Interviewer: The target is cobalamin biosynthesis protein CbiG from Lutibaculum baratangense: MTPMPEDRLIVAAGFGMRREVGTSELVALFNSALAQSGLERDAISCFATLTDRTALPAFRAAVIHFGAATRIVTRGEMARVKHRIVTHSPEVERLYGVGSVAEAVALIAAGSDSQILLPRIVSPAATCALAAPPA

The starting nanobody, numbered sequentially, is: EVQLVESGGGTVQPGGSLRLSCEVSGTGVRIIRYGWDRQAPGKQRELVATINPLGYTKYADSVKGRFAISRDKDKNTVYLEMNNLKPEDTAVYYCDVRFFDLDTGEPFNSWGQGTQVTVSS

Predicted structure:
Amino acid sequence: MTPMPEDRLIVAAGFGMRREVGTSELVALFNSALAQSGLERDAISCFATLTDRTALPAFRAAVIHFGAATRIVTRGEMARVKHRIVTHSPEVERLYGVGSVAEAVALIAAGSDSQILLPRIVSPAATCALAAPPA
Amino acid sequence: EVQLVESGGGTVQPGGSLRLSCEVSGTGVRIIRYGWDRQAPGKQRELVATINPLGYTKYADSVKGRFAISRDKDKNTVYLEMNNLKPEDTAVYYCDVRFFDLDTGEPFNSWGQGTQVTVSS
């Protein structure tokens, strides 16, 4: 049993995805994020992505595979966290107004004072980042 | 740039205890995780324990139940409490910390010079 609900902190995994992404790629990418950050699956409160990516078969399968809660993030919400993003892709900035979609959606999902815990990591068709409130 | 200052090594008898410390400082970076590695003569360097800023810990099977990693976030210091030490724990122990650059997101590792732990009769 966890101690006092300071563990109500939201640790979020944020995903950017191309439409052709596969389930095994997302599973491997998230497991890599856990390994690089020294976390286990049970530390992650939710998976976050953009509104128009939530219905992708691969994302839905990955959510089921990990038993994850989801947080749907709008493009408008991403603007609120632009200053907290650490990875800056010029192409992503032009398309989405933020330097990294994965980081942006993780930050939104983790709360208003959240910060990057693991910067964007990359696979061929997807990105993942982790965010949490300051400890 | 990042600096790591290790201390606490020494020689003890089997069954003894030691506490290692690593004080971490740096500007323009954020810590992804803290860790302790060790390397015995003629062996590969191995991960002993990690702790992340959220307090999650992991241990090598060979030390589980005997070693405890912890940190003092106010001092940016990580500790390795080593109990019930065995001759096979003899090694140089390294503080190993993974960071990222706050401006670019670029991850990197840094480690200290190591501190010798010797367990002998």

Designer: All structures and binding effects here are computed predictions, not laboratory measurements.

Interviewer: The first round is Gly105Gln/Pro107His in the binder's CDR3. What happens?

Designer: Gly105 makes a backbone hydrogen bond with target Val86, while Pro107 has no lasting contact. Predicted affinity rises, and this becomes the working design. The pose shifts: Gln105 meets target Thr87 and bonds to the His88 backbone, while His107 bonds to the backbone of target Pro119 and Arg120 and rests against Pro119 and Ile121. These contacts probably help, though neither mutation can be credited alone.

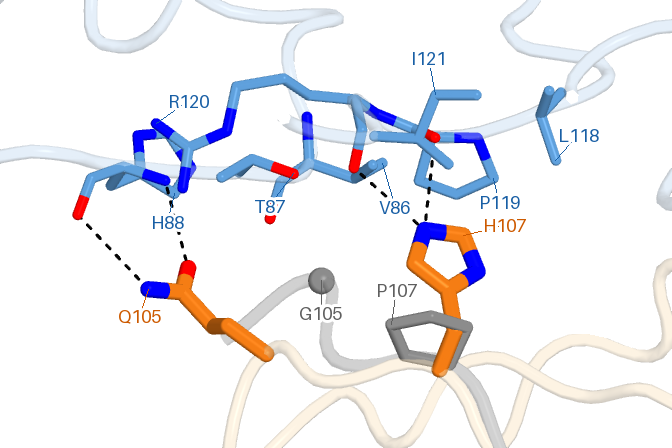
Gly105Gln/Pro107His, with old side chains gray, new ones orange, and target residues including His88 and Pro119 blue. Throughout, dashed lines are the polar contacts of just the one model drawn; the text counts only contacts that most of the models share.

Interviewer: What about Arg33Tyr in CDR1?

Designer: Arg33 hydrogen-bonds to the backbone of target Ala35 and lies against Ser37 and Gly38. Predicted affinity falls sharply, so arginine stays. No reliable pose emerges; perhaps a rigid ring fits poorly at this helix end.

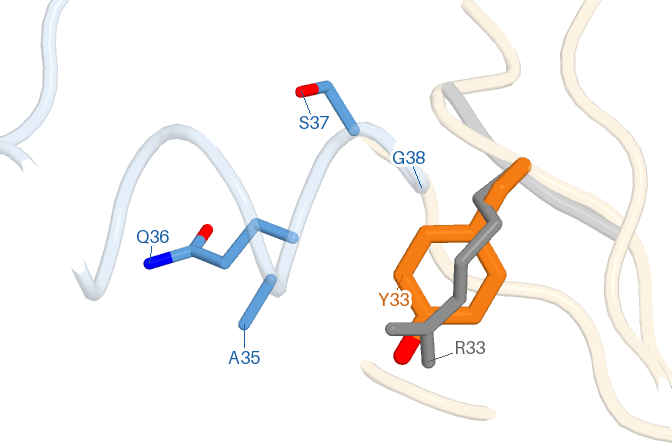
Arg33Tyr beside target Ala35, Ser37 and Gly38.

Interviewer: And Lys58Val in CDR2?

Designer: Lys58 touches target Gly38 and forms a salt bridge with Glu40. Predicted affinity is about unchanged, and lysine stays. Valine only grazes Gly38, suggesting the salt bridge is dispensable, as exposed ones often are.

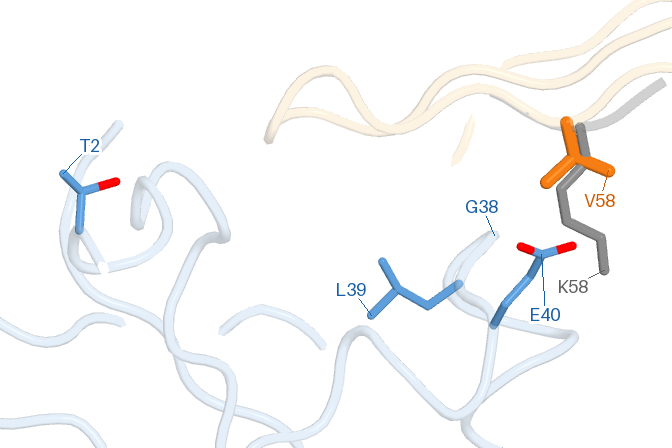
Lys58Val near target Gly38 and Glu40.

Interviewer: How does Tyr56Ile/Thr57Leu fare in the same loop?

Designer: Tyr56 rests on target Leu39 and Ala43; Thr57 has no regular partner. The pair is computed to be neutral and is set aside. Ile56 still reaches Leu39, which may be enough, and Leu57 stays unengaged.

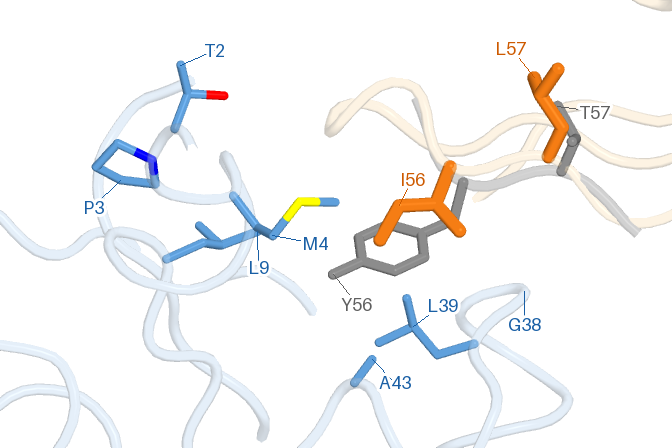
Tyr56Ile/Thr57Leu with target Leu39 and Ala43.

Interviewer: What does Asn52Leu do?

Designer: Asn52, also in CDR2, hydrogen-bonds to the backbone of target Ser37. The mutation is predicted to impair binding and is dropped. Leucine touches target Leu39 but cannot form that bond, and binder Arg33 loses its packing against Ser37 and Gly38. A nonpolar contact seems a poor replacement here.

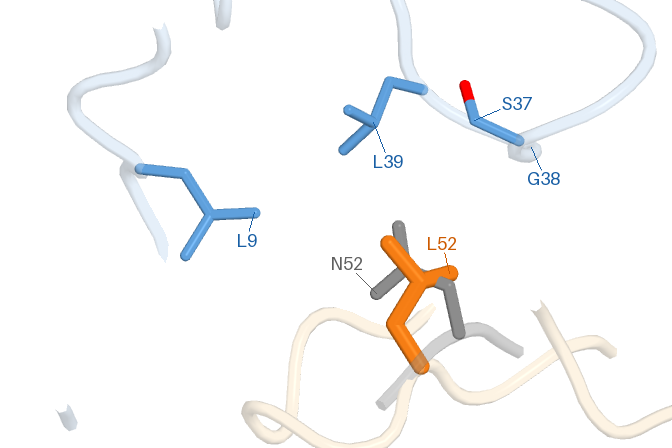
Asn52Leu beside target Ser37 and Leu39.

Interviewer: And Ile32Val/Tyr56Trp, spanning CDR1 and CDR2?

Designer: Ile32 sits against target Ser37, Leu118 and Pro119, and Tyr56 against Leu39 and Ala43. Predicted affinity decreases greatly, so neither is kept. The model cannot place the binder reliably. Valine may underfill its site, or tryptophan crowd its own; the effects cannot be separated.

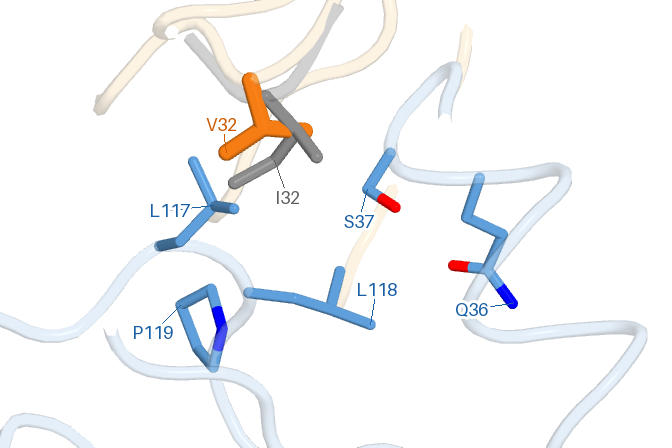
Ile32Val among target Ser37, Leu118 and Pro119.

Interviewer: What comes of Arg30Tyr in CDR1?

Designer: Arg30 hydrogen-bonds to the backbone of target Ile116. Predicted affinity holds level, and arginine remains. Tyrosine keeps that bond and adds packing against target Val86, Ile116 and Pro119, so the contacts don't explain the lack of gain.

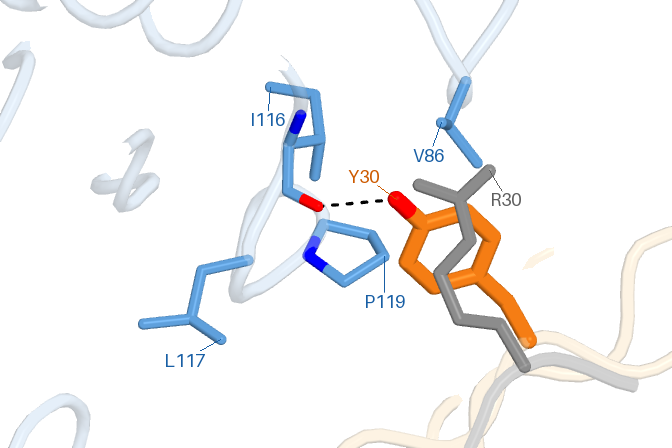
Arg30Tyr with target Val86, Ile116 and Pro119.

Interviewer: And Thr57Ser?

Designer: Thr57 has no persistent target contact. The change is computed to be neutral and is not adopted. Serine just brushes target Met1 and Thr2, consistent with a peripheral position.

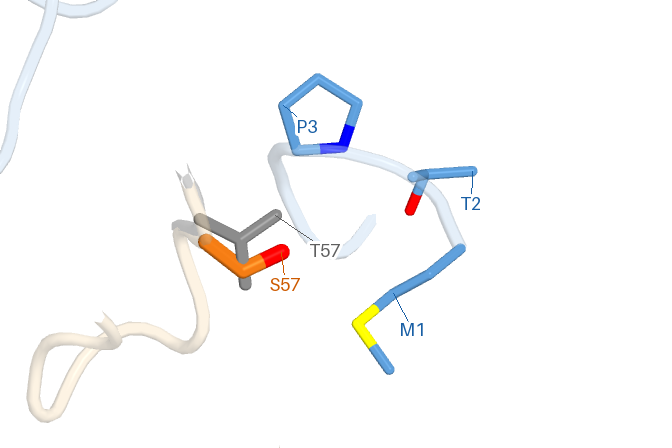
Thr57Ser near target Met1 and Thr2.

Interviewer: How about Thr50Ser/Tyr56Phe in CDR2?

Designer: Thr50 grazes target Gly38, and Tyr56 covers Leu39 and Ala43. Predicted affinity hardly moves, so the working design stands. Ser50 has no lasting contact, while Phe56 meets target Leu9, Leu39 and Ala43, apparently doing tyrosine's job.

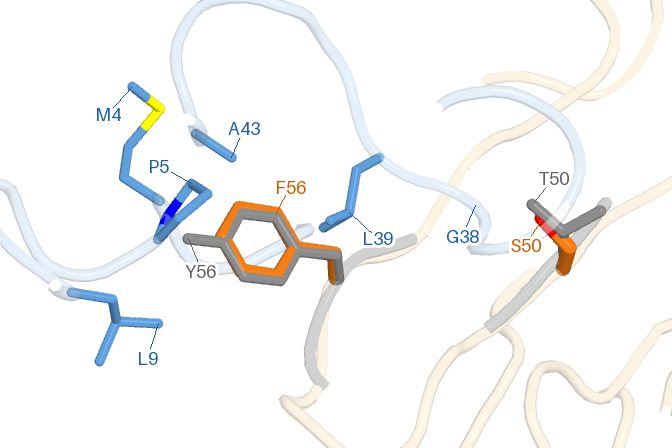
Thr50Ser/Tyr56Phe with target Leu9, Gly38, Leu39 and Ala43.

Interviewer: What happens with Arg33Leu?

Designer: Arg33 still bonds to target Ala35 and touches Ser37 and Gly38. Predicted affinity increases, and Leu33 joins the working design. Leucine keeps the packing without the bond, and binder Lys58 gains a bond to the target Leu39 backbone. A medium nonpolar side chain may fit better than long, charged arginine or bulky tyrosine.

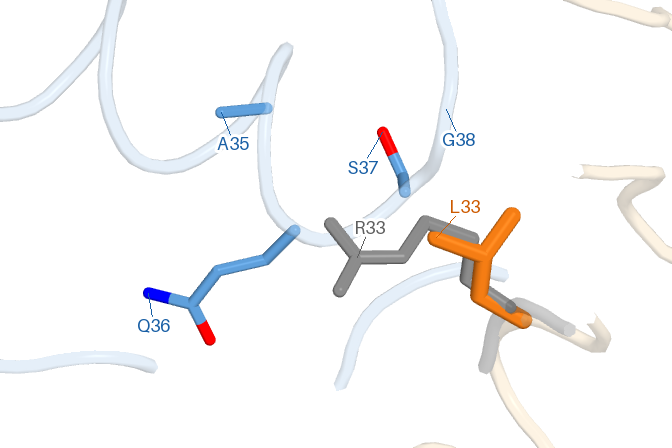
Arg33Leu beside target Ala35, Ser37 and Gly38.

Interviewer: And Ile32Arg/Leu54Asn?

Designer: Ile32 contacts target Ser37, Leu118 and Pro119; Leu54, in CDR2, contacts target Leu117 and Ala132. The pair is computed to be strongly unfavorable and is discarded. No dependable pose results. Both put polar groups against largely nonpolar surfaces, so either could be responsible.

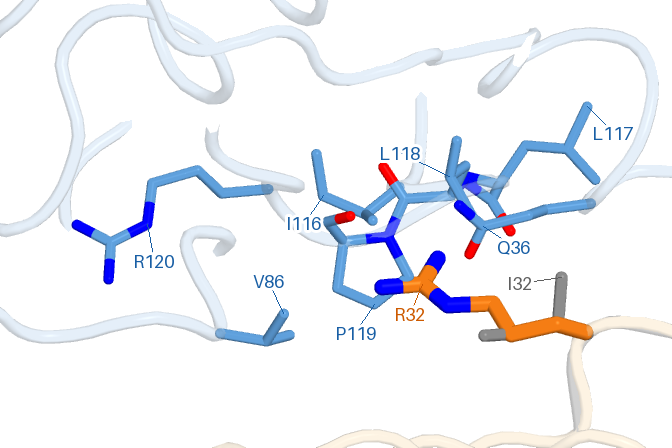
Ile32Arg near target Leu118 and Pro119.

Interviewer: What does Phe100Tyr do in CDR3?

Designer: Phe100 lies against target Val86, Thr87 and Pro119. Predicted affinity stays similar, and phenylalanine remains. Tyrosine keeps Pro119 and hydrogen-bonds to Thr87, perhaps offsetting the lost Val86 packing.

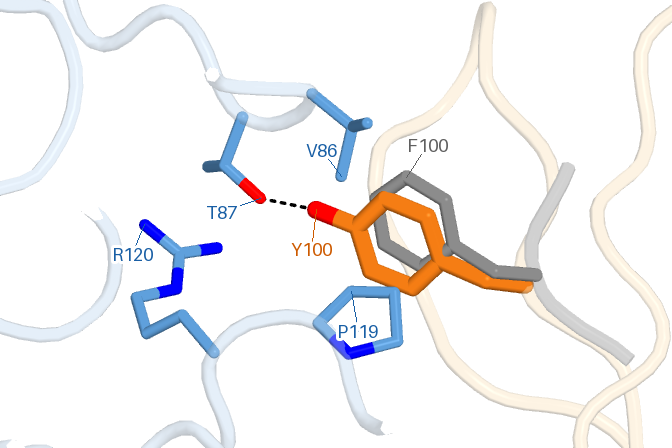
Phe100Tyr with target Val86, Thr87 and Pro119.

Interviewer: And His107Asp?

Designer: His107 bonds to the backbone of target Pro119 and Arg120 and touches Ile121. This is predicted to impair binding severely, so histidine stays. The binder's placement becomes uncertain. Charged aspartate has no ring and cannot donate side-chain hydrogen bonds, which probably matters here.

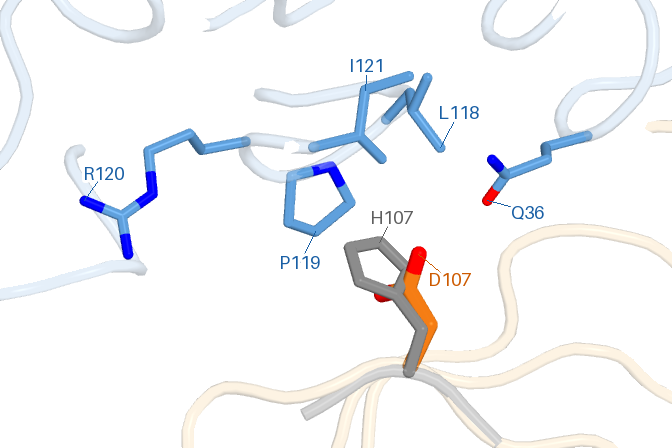
His107Asp beside target Pro119, Arg120 and Ile121.

Interviewer: How does Phe100Ile fare?

Designer: The Phe100 ring spans target Val86, Thr87 and Pro119. Predicted affinity falls steeply, and the mutation is dropped. There is no trustworthy pose, but since tyrosine is tolerated, the site seems to need a flat aromatic face beyond simple hydrophobicity.

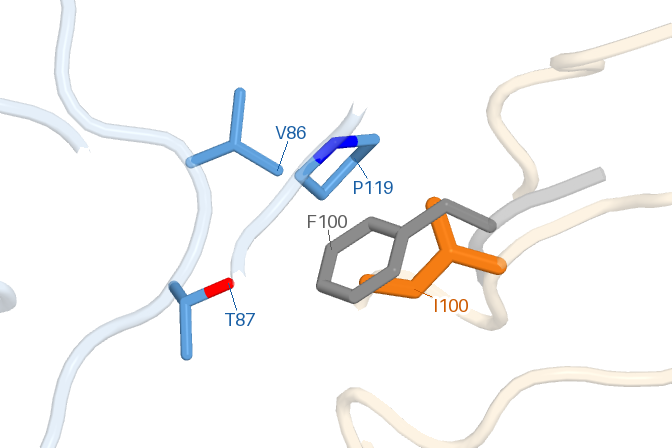
Phe100Ile near target Val86, Thr87 and Pro119.

Interviewer: What about Tyr56Phe alone?

Designer: Tyr56 now touches target Leu9, Leu39 and Ala43. Predicted affinity is essentially the same, so tyrosine stays. Phenylalanine preserves those contacts, implying that the hydroxyl adds little.

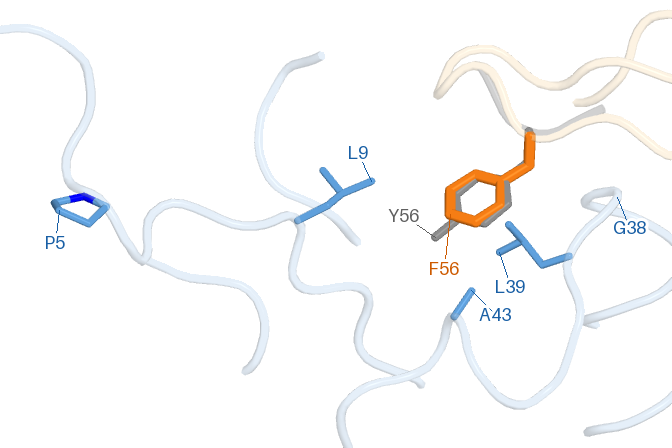
Tyr56Phe among target Leu9, Leu39 and Ala43.

Interviewer: And Arg30Leu?

Designer: Arg30 has its bond to the target Ile116 backbone. The mutation is computed to be favorable and enters the working design. Leucine trades that bond for packing against target Pro119. Tyrosine also reaches Pro119 without a gain, so leucine's compact nonpolar shape may be what helps.

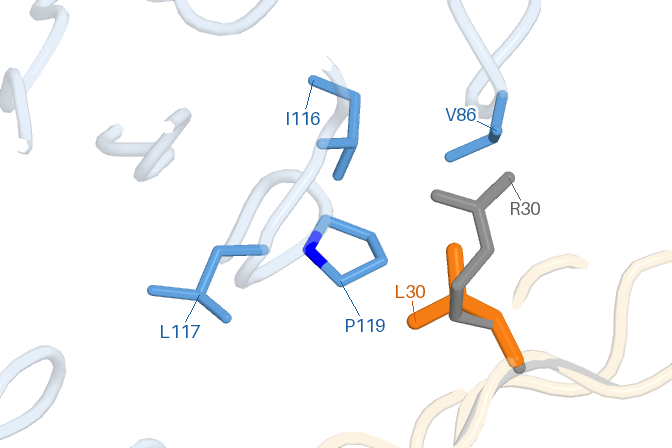
Arg30Leu beside target Ile116 and Pro119.

Interviewer: What follows from Leu33Ala?

Designer: Leu33 covers target Ser37 and Gly38. Predicted affinity decreases, and leucine is retained. Alanine only skims target Gln36 and Ser37, probably being too short to pack.

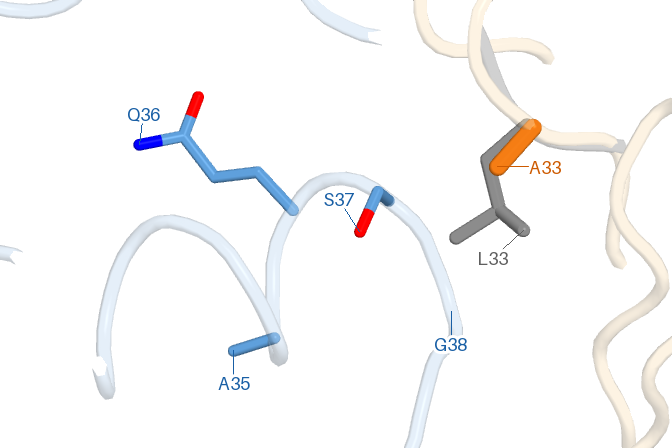
Leu33Ala near target Gln36, Ser37 and Gly38.

Interviewer: And Leu30Tyr/His107Val?

Designer: Leu30 touches target Pro119, while His107 holds the Pro119 to Ile121 stretch. Predicted affinity falls heavily, so neither is kept. Tyr30 meets target Val86, Ile116 and Pro119 and bonds to the Ile116 backbone, but Val107 merely brushes target Gln36. Losing histidine's bonds is the likelier cause, given the earlier tolerance of Tyr30, though this round doesn't isolate it.

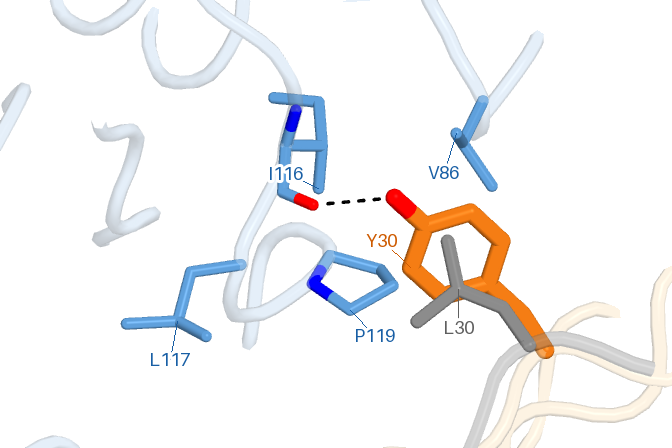
Leu30Tyr with target Val86, Ile116 and Pro119.

Interviewer: Which design is best overall?

Designer: The one carrying Arg30Leu/Arg33Leu/Gly105Gln/Pro107His, with a confidently modelled interface and predicted affinity far above the start: EVQLVESGGGTVQPGGSLRLSCEVSGTGVLIILYGWDRQAPGKQRELVATINPLGYTKYADSVKGRFAISRDKDKNTVYLEMNNLKPEDTAVYYCDVRFFDLDTQEHFNSWGQGTQVTVSS

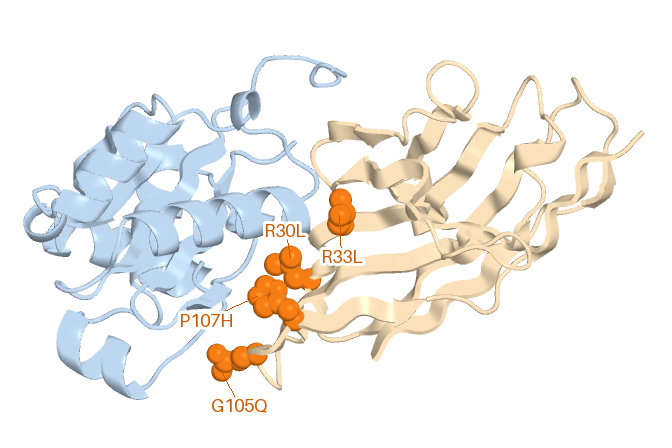
The final complex, with the target pale blue, the binder pale orange and the mutated side chains as orange spheres.

Interviewer: What does this target want from a binder?

Designer: The predictions favor surrounding target Pro119 with binder Leu30, Ile32, an aromatic ring at 100 and His107, whose backbone bonds appear central. Gln105, introduced with His107, extends the interface to target His88. Around target Ser37 and Gly38, they favor a medium nonpolar side chain at binder position 33 and hydrogen-bonding Asn52. Binder Leu54 covers nonpolar strand residues, though neither it nor Ile32 is varied alone.

Binder positions 56 to 58 tolerate several substitutions without predicted gain. The predictions argue against tyrosine or alanine at 33, leucine at 52, isoleucine at 100, replacing His107, making 32 and 54 polar together, and pairing Val32 with Trp56.